A surface that mixes arginines and acidic residues with small nonpolar patches poses a chemical problem: a binder must cover the patches without stranding charges away from water. The target here, a DinB family protein from Actinomycetes, presented such a site to a 70-residue minibinder. Every structure and binding outcome described below came from computation, not from experiment.

Target sequence: MNSGEHQIDDPTADRWTESTIYPDMWVDPDDDPREAGDRAVDERGILLDSLRHYRLTLELKCAGLDAEQLARRSVPPSTMSLLGLIRHMAEEERHLRRVMTGEDAPKLYRTEDDRDGDWNGAVADPAVVEDAWRQWRAEVALTDRYLAGVTDLGTRNTGFSDLGPQPGGDEQLRDVLVAQIAEYARHCGHADLLRERVDGRVGQ

Starting binder sequence: SNFFSGSGLSEERLDAILAALMEAMAAFQEYRRKGGGGENAEEYDAIEAIFIDLIADAAEELEAERRANQ

Folding the sequences together gives this model.
């Protein structure tokens, strides 16, 4: 049911492309990839569904834009861009596995010479855009394979975590999953504002 | 084990395979979303897991090939 409380002359009405779209949703539910599948009812499934939901939200927020739009730092003085967010979240996917397994996985974009390389390298170049999407999707698949092989949410990290002063033991997989979901959700909020400044589009 | 290990595939071919697998998984996910998989959710979960494994294998092999070519 649409909310009957919005008036035709609502100050935010011009932010929506068509009044037949649900007022606070990005896509029609029939076309929304986040609405696929049955809802999980166990803890592990709920966490993985939430992670999937926000991964898809980031992808939706960045869809349908050219390289200049994706690279635009549209909320000054922030250096964030939608393209930078894609690169940043690819790095965060790799970071999850590094925390959990202790693997010596090199950084994707952040180097010793450029600690902000995920943001600084997000330039308006179609090749950079193609690389960012390909890399992010590959990292997602690698994380999903790792998660599929570790069913016990109580599994402890063996690498350095953001929360502990030493490698191993400070976090469980459930903690790391909650942190990753929070990281995505926070950055989807940044994407909302970045996208709105690029082309005026809004919605969840 | 990695499905692509020892294949002899170049970076370019692995990159193309990775892209094709991702497109195929996206198409399968869209098919499921439109109701194509209804009562077969468990079987379709298994198919999706196969796509994830192949994509992950291709991505690992591509990274290894890139490092070997540095």

Each variant was made from, and compared with, the best design so far, called the reference. The starting binder was the first reference.

With histidine in place of binder Arg33, the complex was predicted to form about as readily. This first-helix arginine had hydrogen-bonded to the backbone of target Asp30 and rested against Asp31, Asp32, Pro33 and Ala36. Histidine lost Ala36 but added a hydrogen bond to the Asp32 backbone, apparently an even trade. The reference kept arginine.

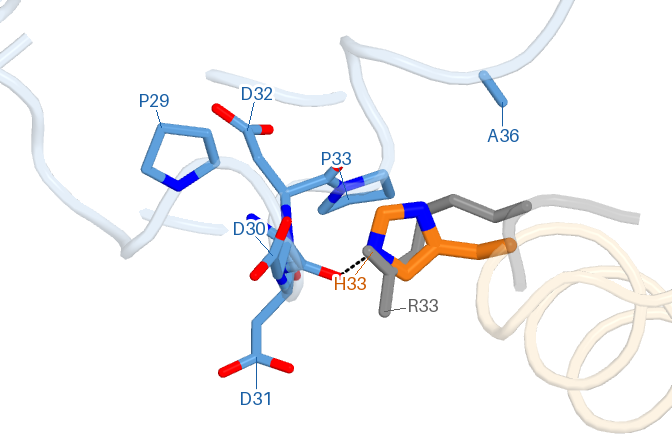
Histidine (orange) in place of binder Arg33 (gray), with target Pro29 through Pro33 and Ala36 (blue). Each close-up shows one of several predicted models, with close polar atoms joined by dashes; a bond that most other predictions lack is treated as absent in the text.

The predicted effect on affinity of glutamate in place of binder Ile52 was detrimental. From the second helix, isoleucine had lain against target Asp144 and Arg145, whereas the variant could not be placed reliably. A carboxylate may have been unwelcome so near Asp144.

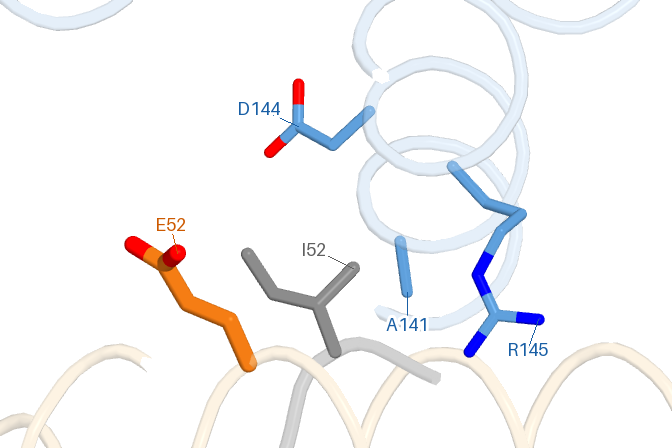
Glutamate in place of binder Ile52, with target Ala141, Asp144 and Arg145.

Glutamate in place of binder Asp15, isoleucine in place of Glu43 and methionine in place of Ala49 greatly stabilized the modelled complex. Met49, in the second helix, reached target Arg145 and Ala148, where alanine had made no lasting contact. Position 15, in the first helix, gave up its packing and salt bridge with target Arg134, and position 43 remained out of contact. Added nonpolar packing was a plausible contributor, although this variant did not separate the mutations. It became the reference.

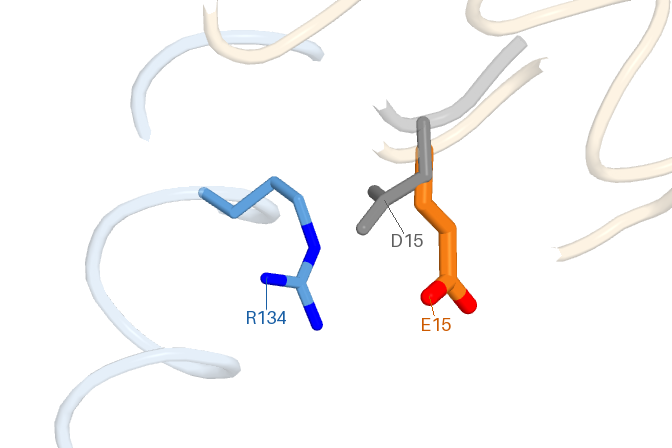
Glutamate in place of binder Asp15, with target Arg134.

With serine in place of binder Leu18, tyrosine in place of Ile52 and tryptophan in place of Asp57, the complex was expected to form far less readily. Leu18 had touched target Arg134, Ile52 had covered target Ala141, Asp144 and Arg145, and Asp57 had paired with Arg145. No dependable binding arrangement emerged, so lost packing, aromatic crowding and the missing salt bridge all remained possible causes.

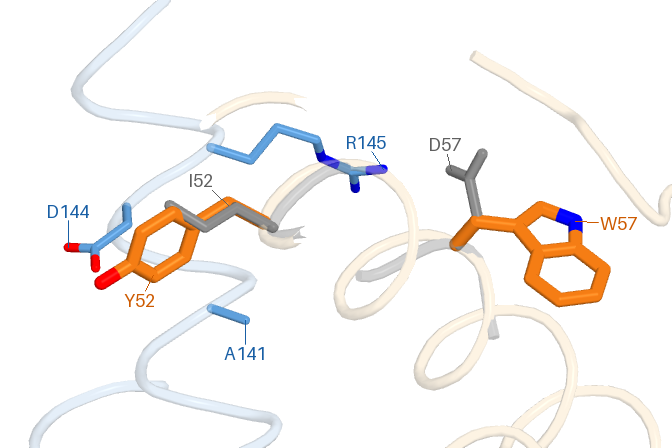
Tyrosine and tryptophan in place of binder Ile52 and Asp57, overlaid on the reference pose with target Ala141, Asp144 and Arg145.

Histidine in place of binder Arg33, tyrosine in place of Ile52 and leucine in place of Ala56 were strongly detrimental to computed affinity. Ala56 had sat against target Leu142 and Arg145, and the variant's placement was uncertain. Because histidine alone had been tolerated earlier, crowding by the two enlarged second-helix residues seemed the likelier explanation.

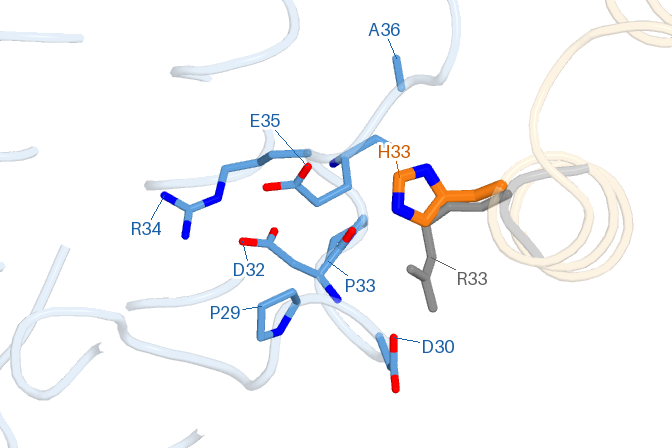
Histidine in place of binder Arg33, overlaid on the reference pose with target Pro29, Asp30 and Asp32 through Ala36.

Glutamate in place of binder Met49 greatly destabilized the predicted complex. Packing against target Arg145 and Ala148 disappeared, as did a hydrogen bond from binder Arg33 to the target Asp32 backbone. Glutamate formed no salt bridge with Arg145, suggesting that this spot suited an uncharged side chain despite the arginine.

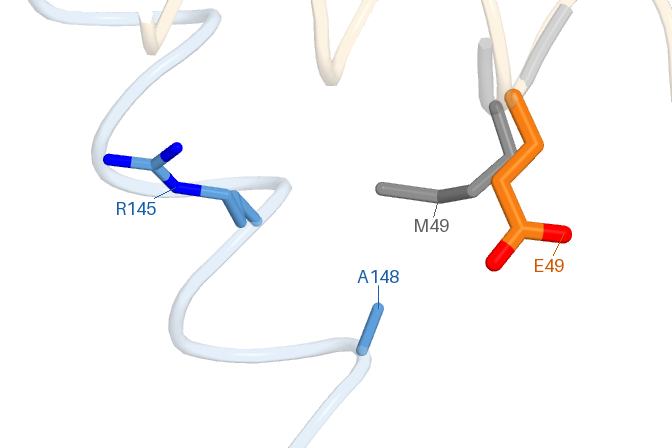
Glutamate in place of binder Met49, with target Arg145 and Ala148.

Given valine in place of Lys34, leucine in place of Ala56 and tyrosine in place of Glu60, the binder was predicted to associate far less readily. Lys34 had bonded to the target Asp30 backbone and paired with Asp31, while Ala56 and Glu60 had both engaged target Leu142 and Arg145. Removing two salt bridges while adding bulk could account for the result, but the geometry was too uncertain to tell.

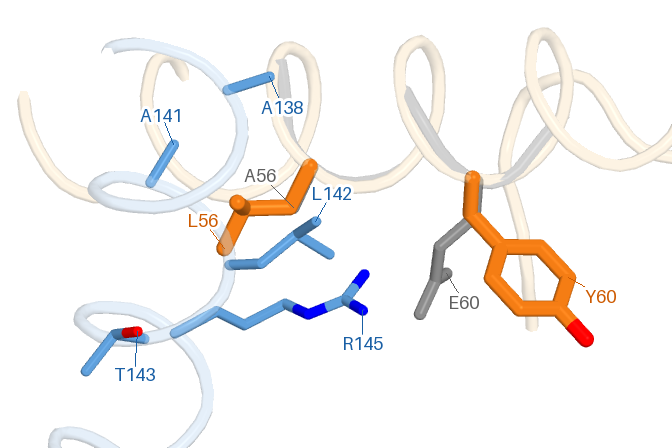
Leucine and tyrosine in place of binder Ala56 and Glu60, overlaid on the reference pose around target Ala141, Leu142 and Arg145.

The expected effect on affinity of aspartate in place of binder Ala19 was beneficial. Alanine had made no persistent contact, whereas aspartate formed a salt bridge from the first helix to target Arg134, and binder Glu15 now settled against that same arginine. These gains apparently outweighed the nearby negative charge of target Glu130. This variant became the reference.

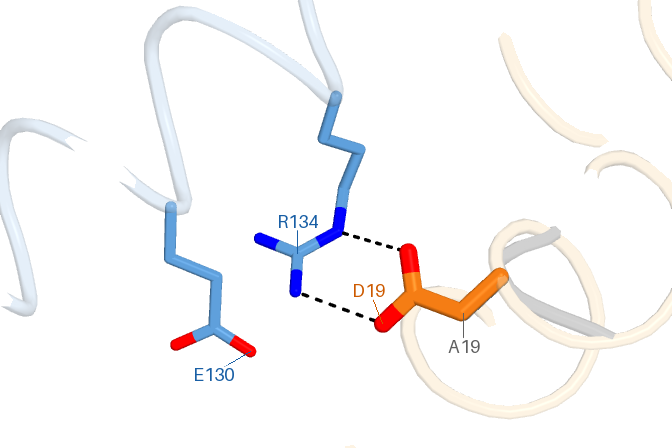
Aspartate in place of binder Ala19, with target Glu130 and Arg134.

Histidine in place of binder Arg33, glutamine in place of Asp53 and tyrosine in place of Glu63 greatly destabilized the modelled complex. His33 stayed against target Asp31 through Pro33, and Gln53 leaned on target Arg145. Tyr63 hydrogen-bonded to target Gln135 and Glu139 but forfeited the salt bridge to Arg94, and binder Arg67 left target Pro106. The new neutral contacts may not have repaid these losses.

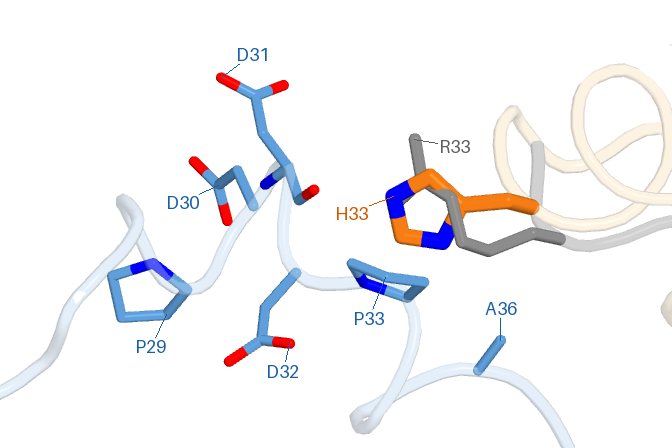
Histidine in place of binder Arg33, beside target Pro29 through Pro33 and Ala36.

With aspartate in place of binder Glu15, the complex was predicted to form far less readily. This return to the starting residue exchanged packing against target Arg134 for a salt bridge with it. Since the charge was unchanged, glutamate's extra methylene seemed to matter, although the contacts did not explain the size of the loss.

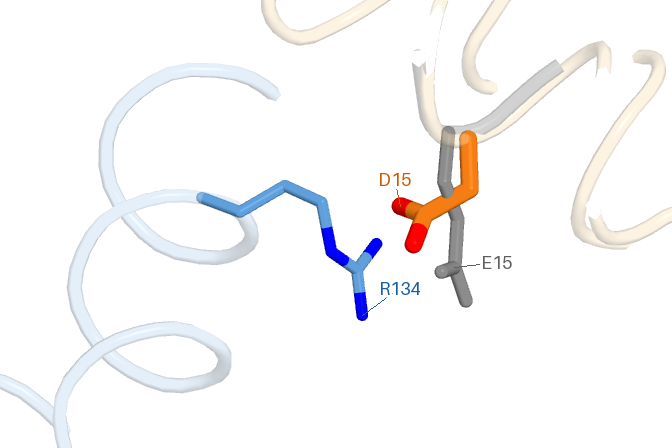
Aspartate in place of binder Glu15, with target Arg134.

Arginine in place of binder Asp19, glutamate in place of Asp57 and histidine in place of Glu63 were highly detrimental to predicted affinity. The original acids had paired with target Arg134, Arg145 and Arg94, respectively, and the variant found no well-defined position. Charge reversal beside Arg134 and the loss of an acid beside Arg94 were both plausible causes.

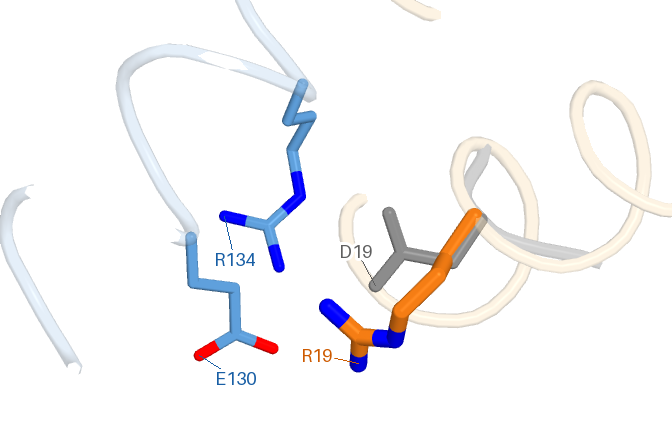
Arginine in place of binder Asp19, overlaid on the reference pose with target Glu130 and Arg134.

Glutamate in place of binder Lys34, asparagine in place of Asp53 and glutamine in place of Glu61 greatly destabilized the computed complex. Positions 34 and 61 held no lasting contact in either design, and position 53 merely grazed target Arg145 before and Arg134 after. Elsewhere, binder Arg33, Ile52 and Arg67 lost target Pro33, Ala141 and Pro106, respectively. The mutated residues' own contacts did not explain these shifts.

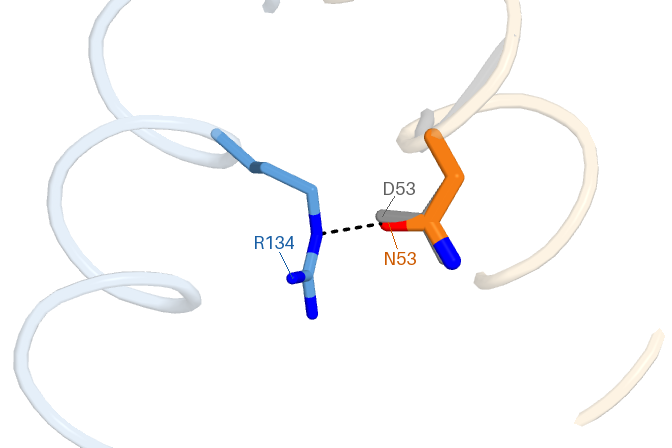
Asparagine in place of binder Asp53, with target Arg134 and the reference binder overlaid on the variant's pose.

With tyrosine in place of Glu60 as its only mutation, the binder was expected to associate far less readily. Glutamate had both lain against target Leu142 and paired with Arg145, and tyrosine did neither. A flexible chain ending in a negative charge apparently served this mixed surface better than a neutral ring.

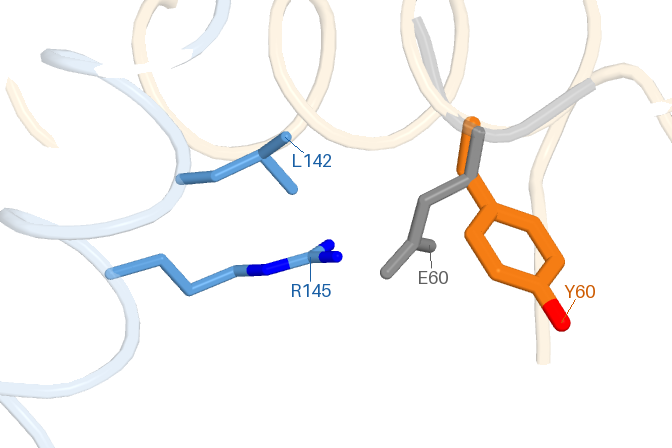
Tyrosine in place of binder Glu60, with target Leu142 and Arg145.

No appreciable effect on affinity was expected from aspartate in place of binder Ser10, isoleucine in place of Met22 and valine in place of Ile52. Loop position 10 stayed out of contact, Ile22 kept target Arg137 but lost Arg134 and Ala138, and Val52 preserved all of isoleucine's partners. Substitutions that retained aliphatic character thus seemed tolerable, and the reference stood.

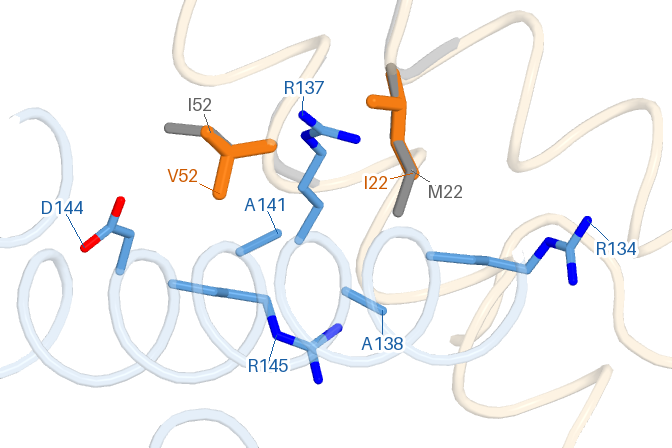
Valine and isoleucine in place of binder Ile52 and Met22, with target Arg134, Arg137, Ala138, Ala141, Asp144 and Arg145.

Isoleucine in place of binder Met22, tyrosine in place of Met25 and glutamine in place of Met49 left the predicted stability of the complex about unchanged. Ile22 met target Arg134 and Arg137, position 25 still lacked a stable partner, and Gln49 only brushed target Arg145 and Ala148. Unless the other mutations compensated, the earlier penalty for Glu49 probably owed more to charge than to lost packing. None of these mutations was retained.

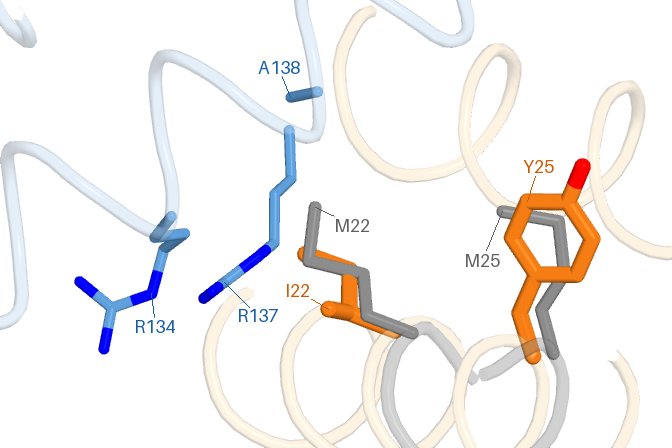
Isoleucine and tyrosine in place of binder Met22 and Met25, with target Arg134, Arg137 and Ala138.

With lysine in place of binder Ile52, alanine in place of Glu60 and glycine in place of Glu63, the complex was predicted to form far less readily. Position 52 disengaged, the glutamates' salt bridges to target Arg145 and Arg94 vanished, and binder Met49 lost target Ala148. New contacts from binder Asp53 to target Arg145, and from binder Ala59 to target Ala138 and Leu142, evidently did not compensate.

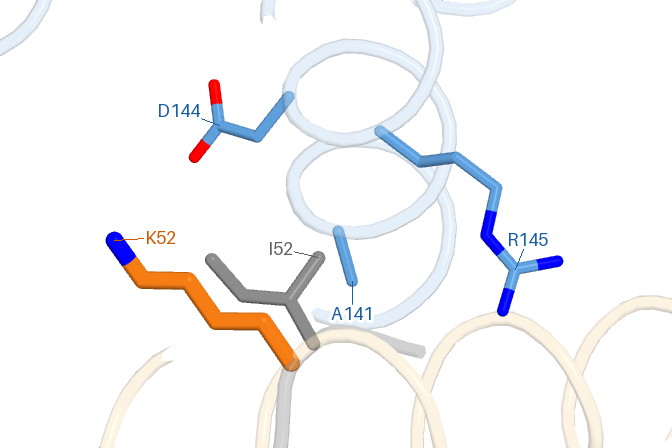
Lysine in place of binder Ile52, with target Ala141, Asp144 and Arg145.

The best design overall carried Glu15, Asp19, Ile43 and Met49. Its interface was modelled with confidence, and it was predicted to bind far better than the starting binder.

Final binder sequence: SNFFSGSGLSEERLEAILDALMEAMAAFQEYRRKGGGGENAEIYDAIEMIFIDLIADAAEELEAERRANQ

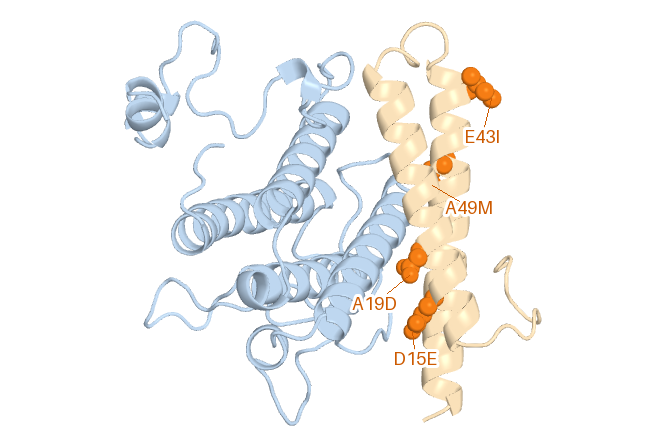
The final complex, with the target pale blue, the binder pale orange and side chains that differ from the start as orange spheres.

For this target, the predictions favored aliphatic packing flanked by acids directed at arginines. On the binder's first helix, Glu15, Leu18, Asp19 and Met22 gathered around target Arg134, with the longer acid preferred at 15, while arginine or histidine at 33 engaged target Asp30 through Pro33. On the second helix, the predictions favored an uncharged residue such as methionine at 49, isoleucine or valine at 52, and glutamate at 60, along the target stretch from Ala141 to Ala148. Support for a small residue at binder position 56 and acids at 57 and 63 came only from combined mutations, and binder Ile55, against target Ala141, was never varied. The predictions disfavored glutamate at 49 or 52, tyrosine at 60 and, less certainly, added bulk at 52 and 56.